# Minibinder design review: ECs1072

The target was an ECs1072 family phage-associated protein from Enterobacterales, or possibly one domain of it.

Target sequence: MEISLSKYYGLFTNTYNNVLKTLKLEAHEISWRSDKQNYLSERTLNIFKLDLLLFGYKQENDPHRLILKGKNALVSYLVNNKKIPFGDAKNITLADALILLSGELRELKVSDEIMSQLKQGDFNFNDYHSLEFVFQYPGYQDDEWDPDLWDKRLLK

Starting minibinder, 67 residues: LKGLPPGERERIKREIIGPIWEKLDELLAIYREAVAKRDDLSDDEKEMYVEMFQHKINRIKAELNDL

Here is the predicted structure of the unmutated complex.
């Protein structure tokens, strides 16, 4: 399945807005090219990578979404690829899932074309962000992630 | 604005910066209408261009908020 750059931009933007809403931030409170802006973009990117990973997993293993829709894809991935017992995976939080998948997400390459589109759309990513925000903001919260987002936007 | 007393800073933000924010919102509405009329763009492209412009507006608002 070929996904357009405009669709990737919309998917990222939706997740970014969920992150802001969950952290109780307004877009106008985020200074341009600040360490805060970079942190929020990177925080969003990890969730975007999770969606990218799981969308690929669903396309390979359940293209008609008879079983692996929504959070079921994450549960299945963790059971089969990380050997997490089903009972533990079934109720896993976003924060814990990202911990378990940190290696996979670090190695997952978002194409240069997608990253360029995000940067043209005023999302800032750089090699450094302040450790201040690591300690200031809470870990990932479930409301930052809509597990149905990509299927709703891409399988219409 | 940082060199001003707190009361004076708040007055300037309300009386000068606030109207600018309103004009930026009006500009976004104009842009959204113009994009909607582009028959050479797909629905996904129209949505993306509006979202990108919204981000630019938010950038300007943030810069004004930092004054």

The site combined helical target residues, including Lys7, Tyr9, His28 and Arg153, with loops around Trp32 and Phe123. The binder met it mainly through helix 2, with Trp21 reaching in from helix 1. All structures and binding changes described here were predicted by computation, and none was observed in an experiment. Each variant was ranked against the working design, the best one up to that point.

## Trial 1: His55Arg

Binder His55, on helix 2, hydrogen-bonded to the backbone of target Gly121 and rested against Phe123. Swapped into the starting design, His55Arg boosted predicted binding. Arginine kept both contacts and added a hydrogen bond to the target's Asp122 backbone, probably because its long side chain ends in a group that can donate to neighboring carbonyls. It was carried forward.

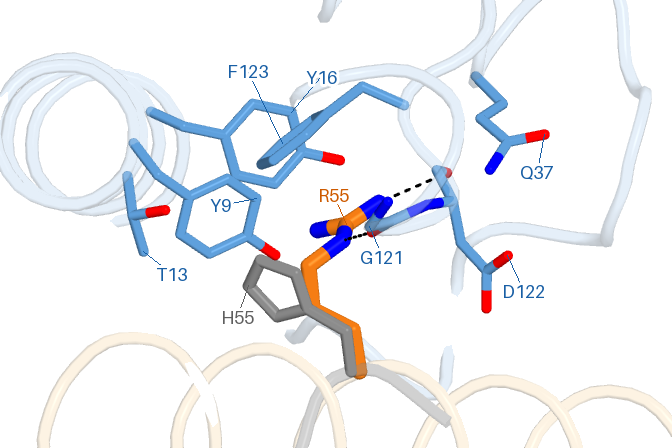
His55Arg, with the old side chain gray, the new one orange and target residues, including Gly121, Asp122 and Phe123, blue. Throughout, dashed lines are the polar contacts of just the one model drawn; the text goes by what most predictions agree on, which may be fewer bonds.

## Trial 2: Met48Leu

Binder Met48, on helix 2, nestled against target Ser6, Tyr9 and Gln117. The predicted effect of Met48Leu on affinity was detrimental, and methionine stayed. The variant could not be placed reliably, so it is only an inference that branched leucine fitted less well than flexible methionine.

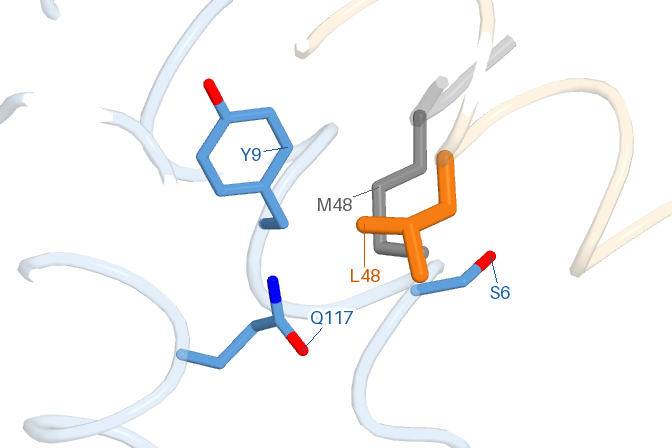
Met48Leu beside target Ser6, Tyr9 and Gln117.

## Trial 3: Arg55Lys

Binder Arg55 hydrogen-bonded to the target backbone at Gly121 and Asp122 and leaned on Phe123. Put simply, Arg55Lys was predicted to make the binder stick far less tightly, and was dropped. No dependable structure emerged. Since lysine is also positive, charge alone seemed insufficient here.

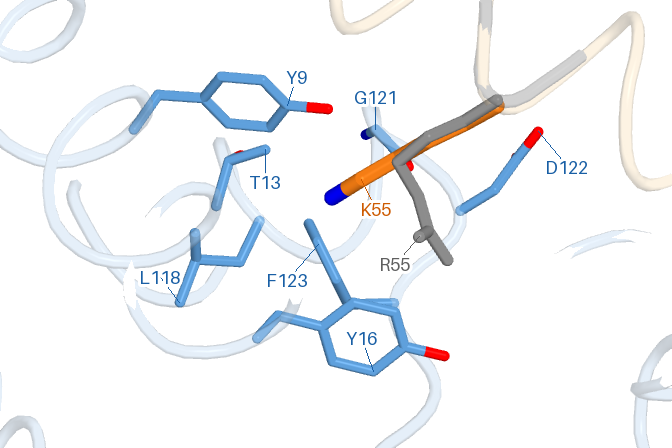
Arg55Lys laid onto the earlier design's pose, near target Gly121, Asp122 and Phe123.

## Trial 4: Asp44Glu

Binder Asp44, early in helix 2, lay against target Lys7 and formed a salt bridge with it. The Asp44Glu variant's computed affinity sank below that of the working design, so aspartate remained. Glutamate still touched Lys7 but lost the bridge, suggesting that its extra carbon put the charge out of position.

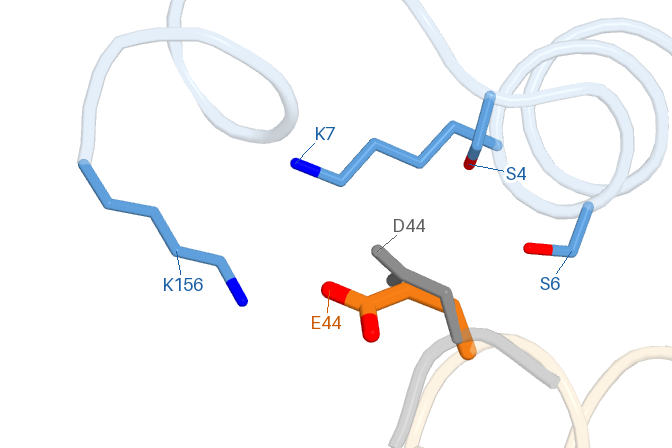
Asp44Glu with target Ser4, Ser6, Lys7 and Lys156.

## Trial 5: Arg59Phe

Binder Arg59, on helix 2, contacted target Trp32. With Arg59Phe, predicted binding moved upward, and the substitution joined the working design. Phenylalanine retained Trp32 and also met target Ile30, Ser31, Gln37 and Asp122. Its flat ring probably filled the space beside the loop more completely than a slender, charged chain.

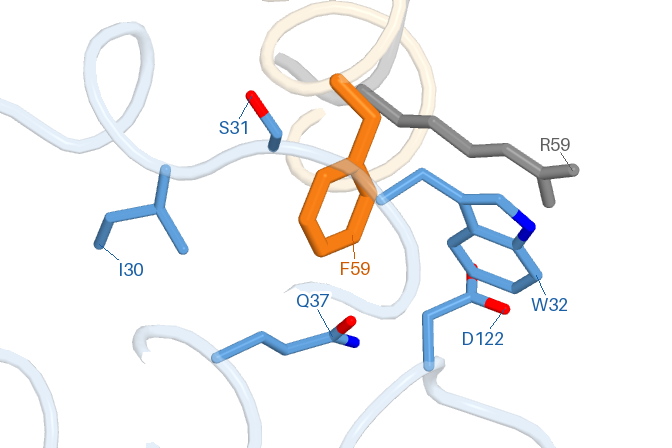
Arg59Phe among target Ile30, Ser31, Trp32, Gln37 and Asp122.

## Trial 6: Arg55His

This substitution restored the starting residue where binder Arg55 engaged target Gly121, Asp122 and Phe123. Introduced into the working design, Arg55His greatly impaired modelled binding and was not kept.

Histidine held Gly121 and Phe123 and touched target Tyr9 and Thr13, but lacked the Asp122 bond. The binder also shifted: its Asp44 lost target Lys7, its Met48 traded Ser6 for Gly10, and its Glu51 gained packing and a hydrogen bond with Asn14. The new contacts apparently did not make up for those lost.

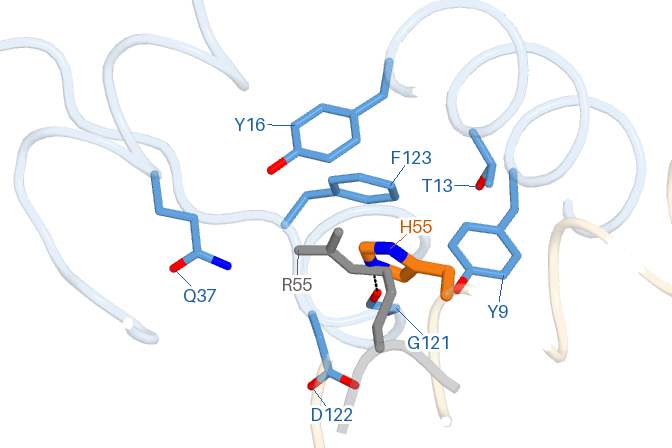
Arg55His near target Tyr9, Thr13, Gly121 and Phe123.

## Trial 7: Arg55Asn

Asparagine replaced binder Arg55, the link to the target's Gly121 and Asp122 backbone. The expected effect on affinity was strongly detrimental, so arginine stayed. Asparagine hydrogen-bonded to target Tyr9 and Gly121 but lost Asp122 and Phe123, probably for lack of reach.

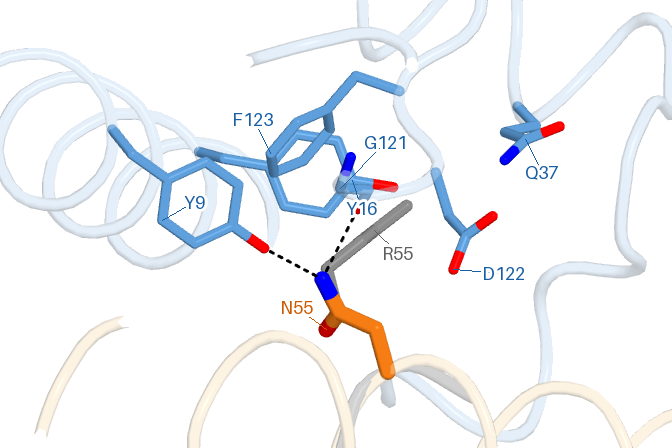
Arg55Asn with target Tyr9, Gly121, Asp122 and Phe123.

## Trial 8: Phe59Trp

Binder Phe59 sat among target Ile30, Ser31, Trp32, Gln37 and Asp122. Phe59Trp made the binder hold far less tightly in the prediction and was set aside. Tryptophan kept only Trp32 and Asp122, while binder Met52 parted from target Gln120. The double ring was probably too bulky to settle in the same space.

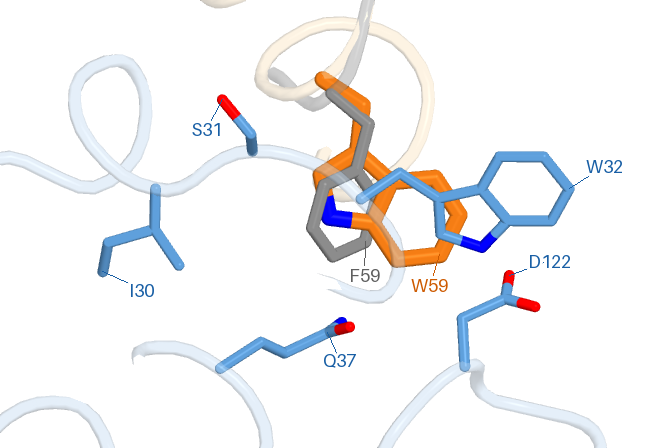
Phe59Trp beside target Ile30, Trp32, Gln37 and Asp122.

## Trial 9: Lys61Thr

In the working design, Lys61 of helix 2 lay against target His28. The Lys61Thr variant's predicted affinity fell, so lysine was retained. Threonine still touched His28, but binder Trp21 no longer did. The cost may therefore have been indirect, with lysine's long chain helping to keep those rings together.

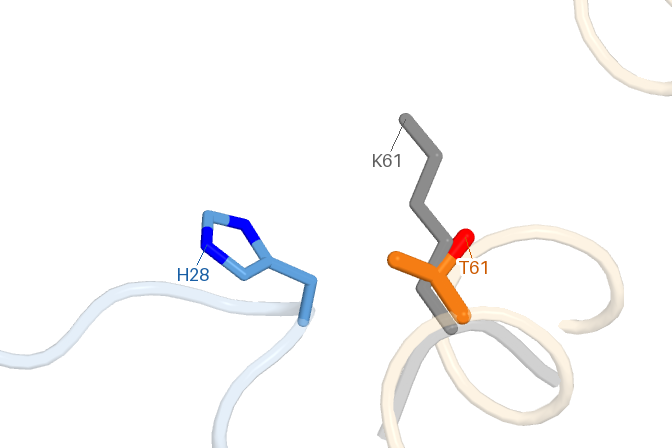
Lys61Thr next to target His28.

## Trial 10: Trp21Asp

Binder Trp21 supplied helix 1's contact with target His28. For Trp21Asp, the direction of computed binding was steeply downward, and tryptophan stayed. Aspartate made no lasting contact with the target. A small, charged group presumably could not replace the broad aromatic surface against histidine.

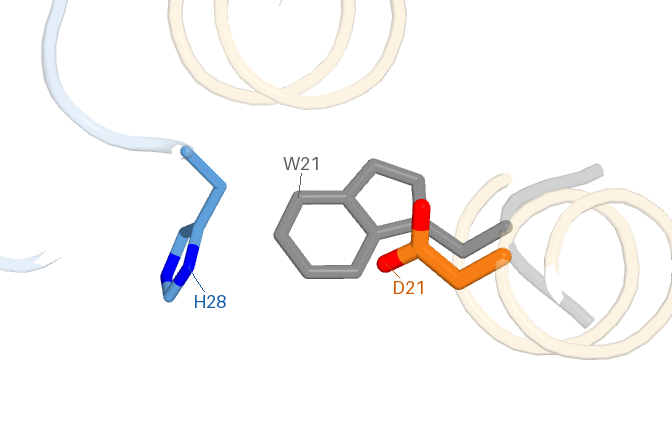
Trp21Asp with target His28.

## Trial 11: Arg55Tyr

Tyrosine took the place of binder Arg55 beside target Gly121, Asp122 and Phe123. Placed in the working design, it severely weakened predicted binding and was discarded. Its binding geometry was too uncertain to explain the loss, although a rigid phenol cannot reproduce arginine's array of hydrogen-bond donors.

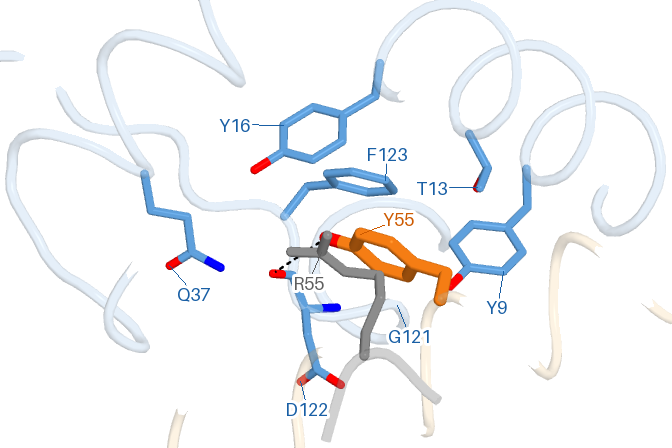
Arg55Tyr near target Tyr16, Gly121, Asp122 and Phe123.

## Trial 12: Glu45Thr

Binder Glu45, on helix 2, only grazed target Ser6. Essentially no effect on affinity was expected from Glu45Thr, and it was not adopted. Threonine made the same marginal contact, consistent with a position at the edge of the interface.

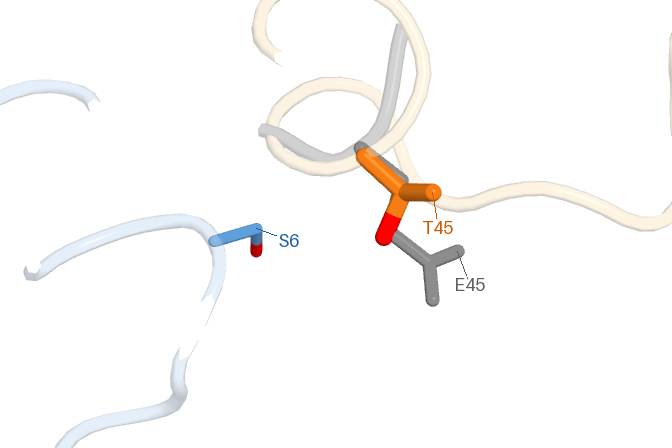
Glu45Thr beside target Ser6.

## Trial 13: Arg55Met

Arg55Met put a nonpolar chain where the binder hydrogen-bonded to target Gly121 and Asp122. In short, the binder was predicted to stick less tightly, and arginine remained.

Methionine lay against target Thr13, Tyr16 and Ala27 instead, and the binder moved. Its Asp44 left target Lys7 for Lys152, while its Met48 left Ser6 for Gly10 and Arg153. The new packing may have partly offset the missing hydrogen bonds and salt bridge.

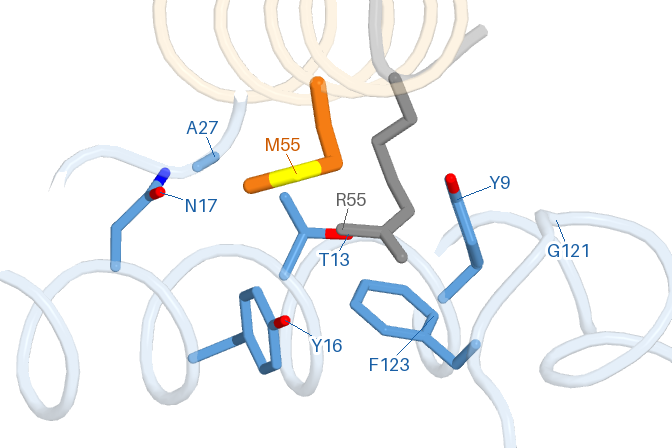
Arg55Met among target Thr13, Tyr16, Ala27 and Phe123.

## Trial 14: Glu51Leu

Binder Glu51, on helix 2, had started against target Tyr9 but now rested on Thr13. The Glu51Leu variant's modelled affinity rose above that of the working design, and leucine was carried forward. It also rested on Thr13, so no new partner explained the gain. A nonpolar side chain may have been less costly to bury there than a carboxylate.

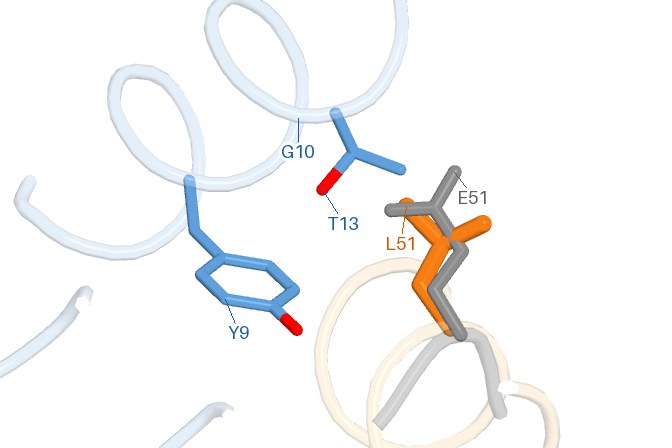
Glu51Leu with target Tyr9, Gly10 and Thr13.

## Trial 15: Phe59Lys

Binder Phe59 contacted the target loop from Ile30 to Trp32, along with Gln37 and Asp122. Phe59Lys sent predicted binding downward, so phenylalanine stayed. Like the original arginine, lysine touched only Trp32, supporting the idea that a compact ring suited this space better than a flexible cation.

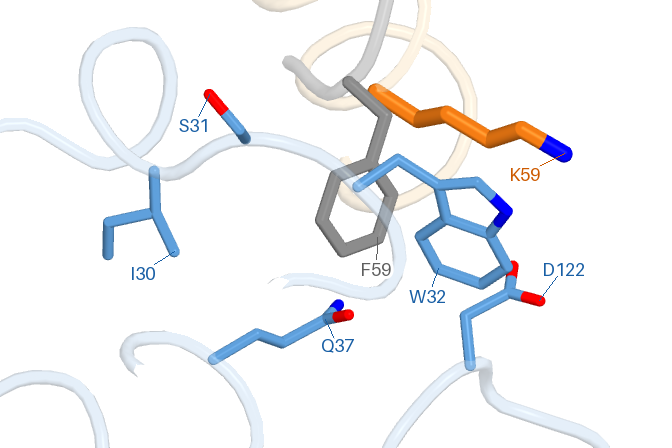
Phe59Lys near target Ile30, Trp32, Gln37 and Asp122.

## Trial 16: Arg55Ala

Binder Arg55 now touched target Tyr16 as well as Phe123, with its backbone hydrogen bonds intact. Swapped into the working design, Arg55Ala impaired computed binding and was not kept. Alanine merely brushed target Gly121 and Asp122, and the lost bonds and packing were the likely cost. The contacts did not establish why several larger replacements had suffered more in earlier backgrounds.

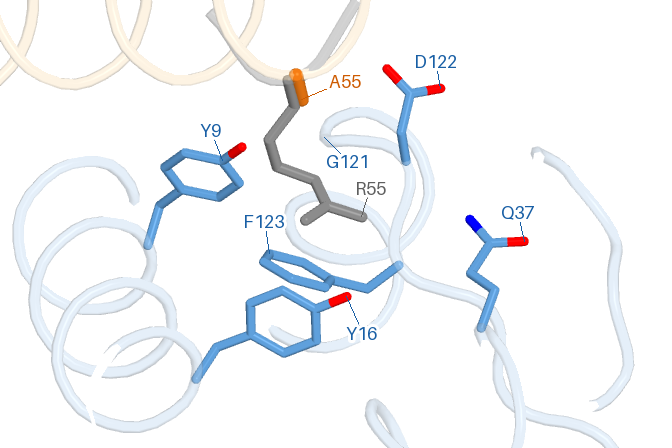
Arg55Ala with target Tyr16, Gly121, Asp122 and Phe123.

## Trial 17: Glu45Gln

Glu45Gln removed the charge from a binder residue that skimmed target Ser6. Its predicted effect on affinity was negligible, and glutamate stayed. Glutamine touched Ser6 just as lightly, suggesting, as threonine had, that this charge contributed little.

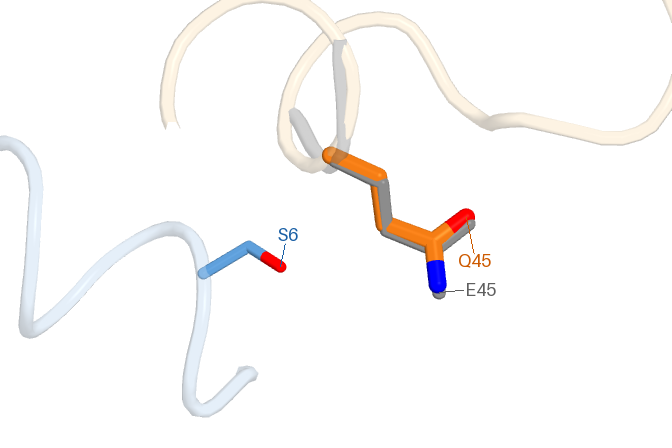
Glu45Gln next to target Ser6.

## Trial 18: Glu47Gly

Binder Glu47, on helix 2, formed a salt bridge with target Arg153. Put plainly, Glu47Gly was expected to loosen binding greatly, and was left out. No trustworthy placement was obtained. Glycine removes the charge and also tends to destabilize helices, and either could have contributed.

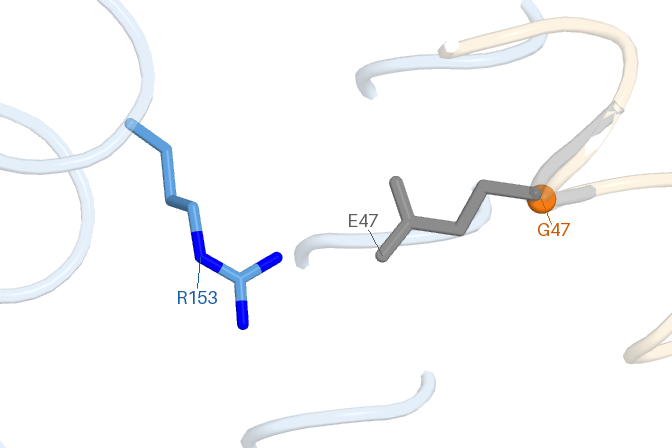
Glu47Gly laid onto the earlier design's pose, with target Arg153.

## The final design and what the target wants

The best design was His55Arg + Arg59Phe + Glu51Leu. Its predicted binding ranked far above the start, and its interface was modelled with confidence.

Final sequence: LKGLPPGERERIKREIIGPIWEKLDELLAIYREAVAKRDDLSDDEKEMYVLMFQRKINFIKAELNDL

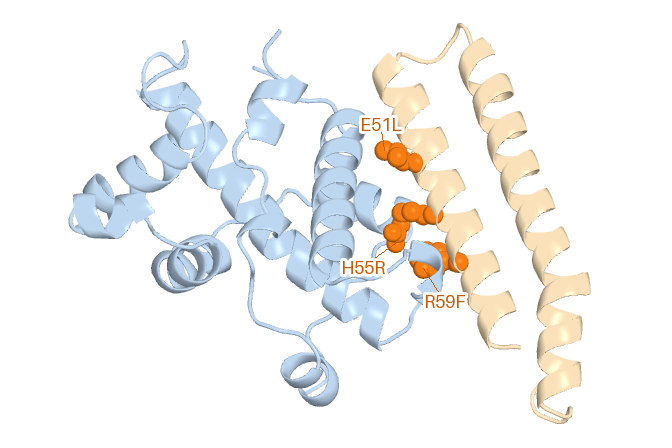
The whole final complex, with the target pale blue, the binder pale orange and the His55Arg + Arg59Phe + Glu51Leu side chains as orange spheres.

The predictions favored arginine at binder position 55, hydrogen-bonding to the target's Gly121 and Asp122 backbone while lying against Tyr16 and Phe123. Every alternative tried fared worse, even lysine. At binder position 59, they preferred phenylalanine against the target's Trp32 loop over long cations or bulkier tryptophan. Nonpolar packing also came from binder Leu51 on target Thr13 and binder Met48 near target Tyr9, where leucine was a poorer substitute.

Around this center, the predictions favored salt bridges from binder Asp44 to target Lys7 and from binder Glu47 to target Arg153, along with binder Trp21 and Lys61 against target His28. They argued against lengthening Asp44, putting glycine at 47, or using short polar residues at 21 or 61. Binder position 45 tolerated both neutral polar replacements. Binder Met52, Lys56, Asn58, Ala62 and Asp66 also contacted the target but were never varied, so their preferences remained unknown.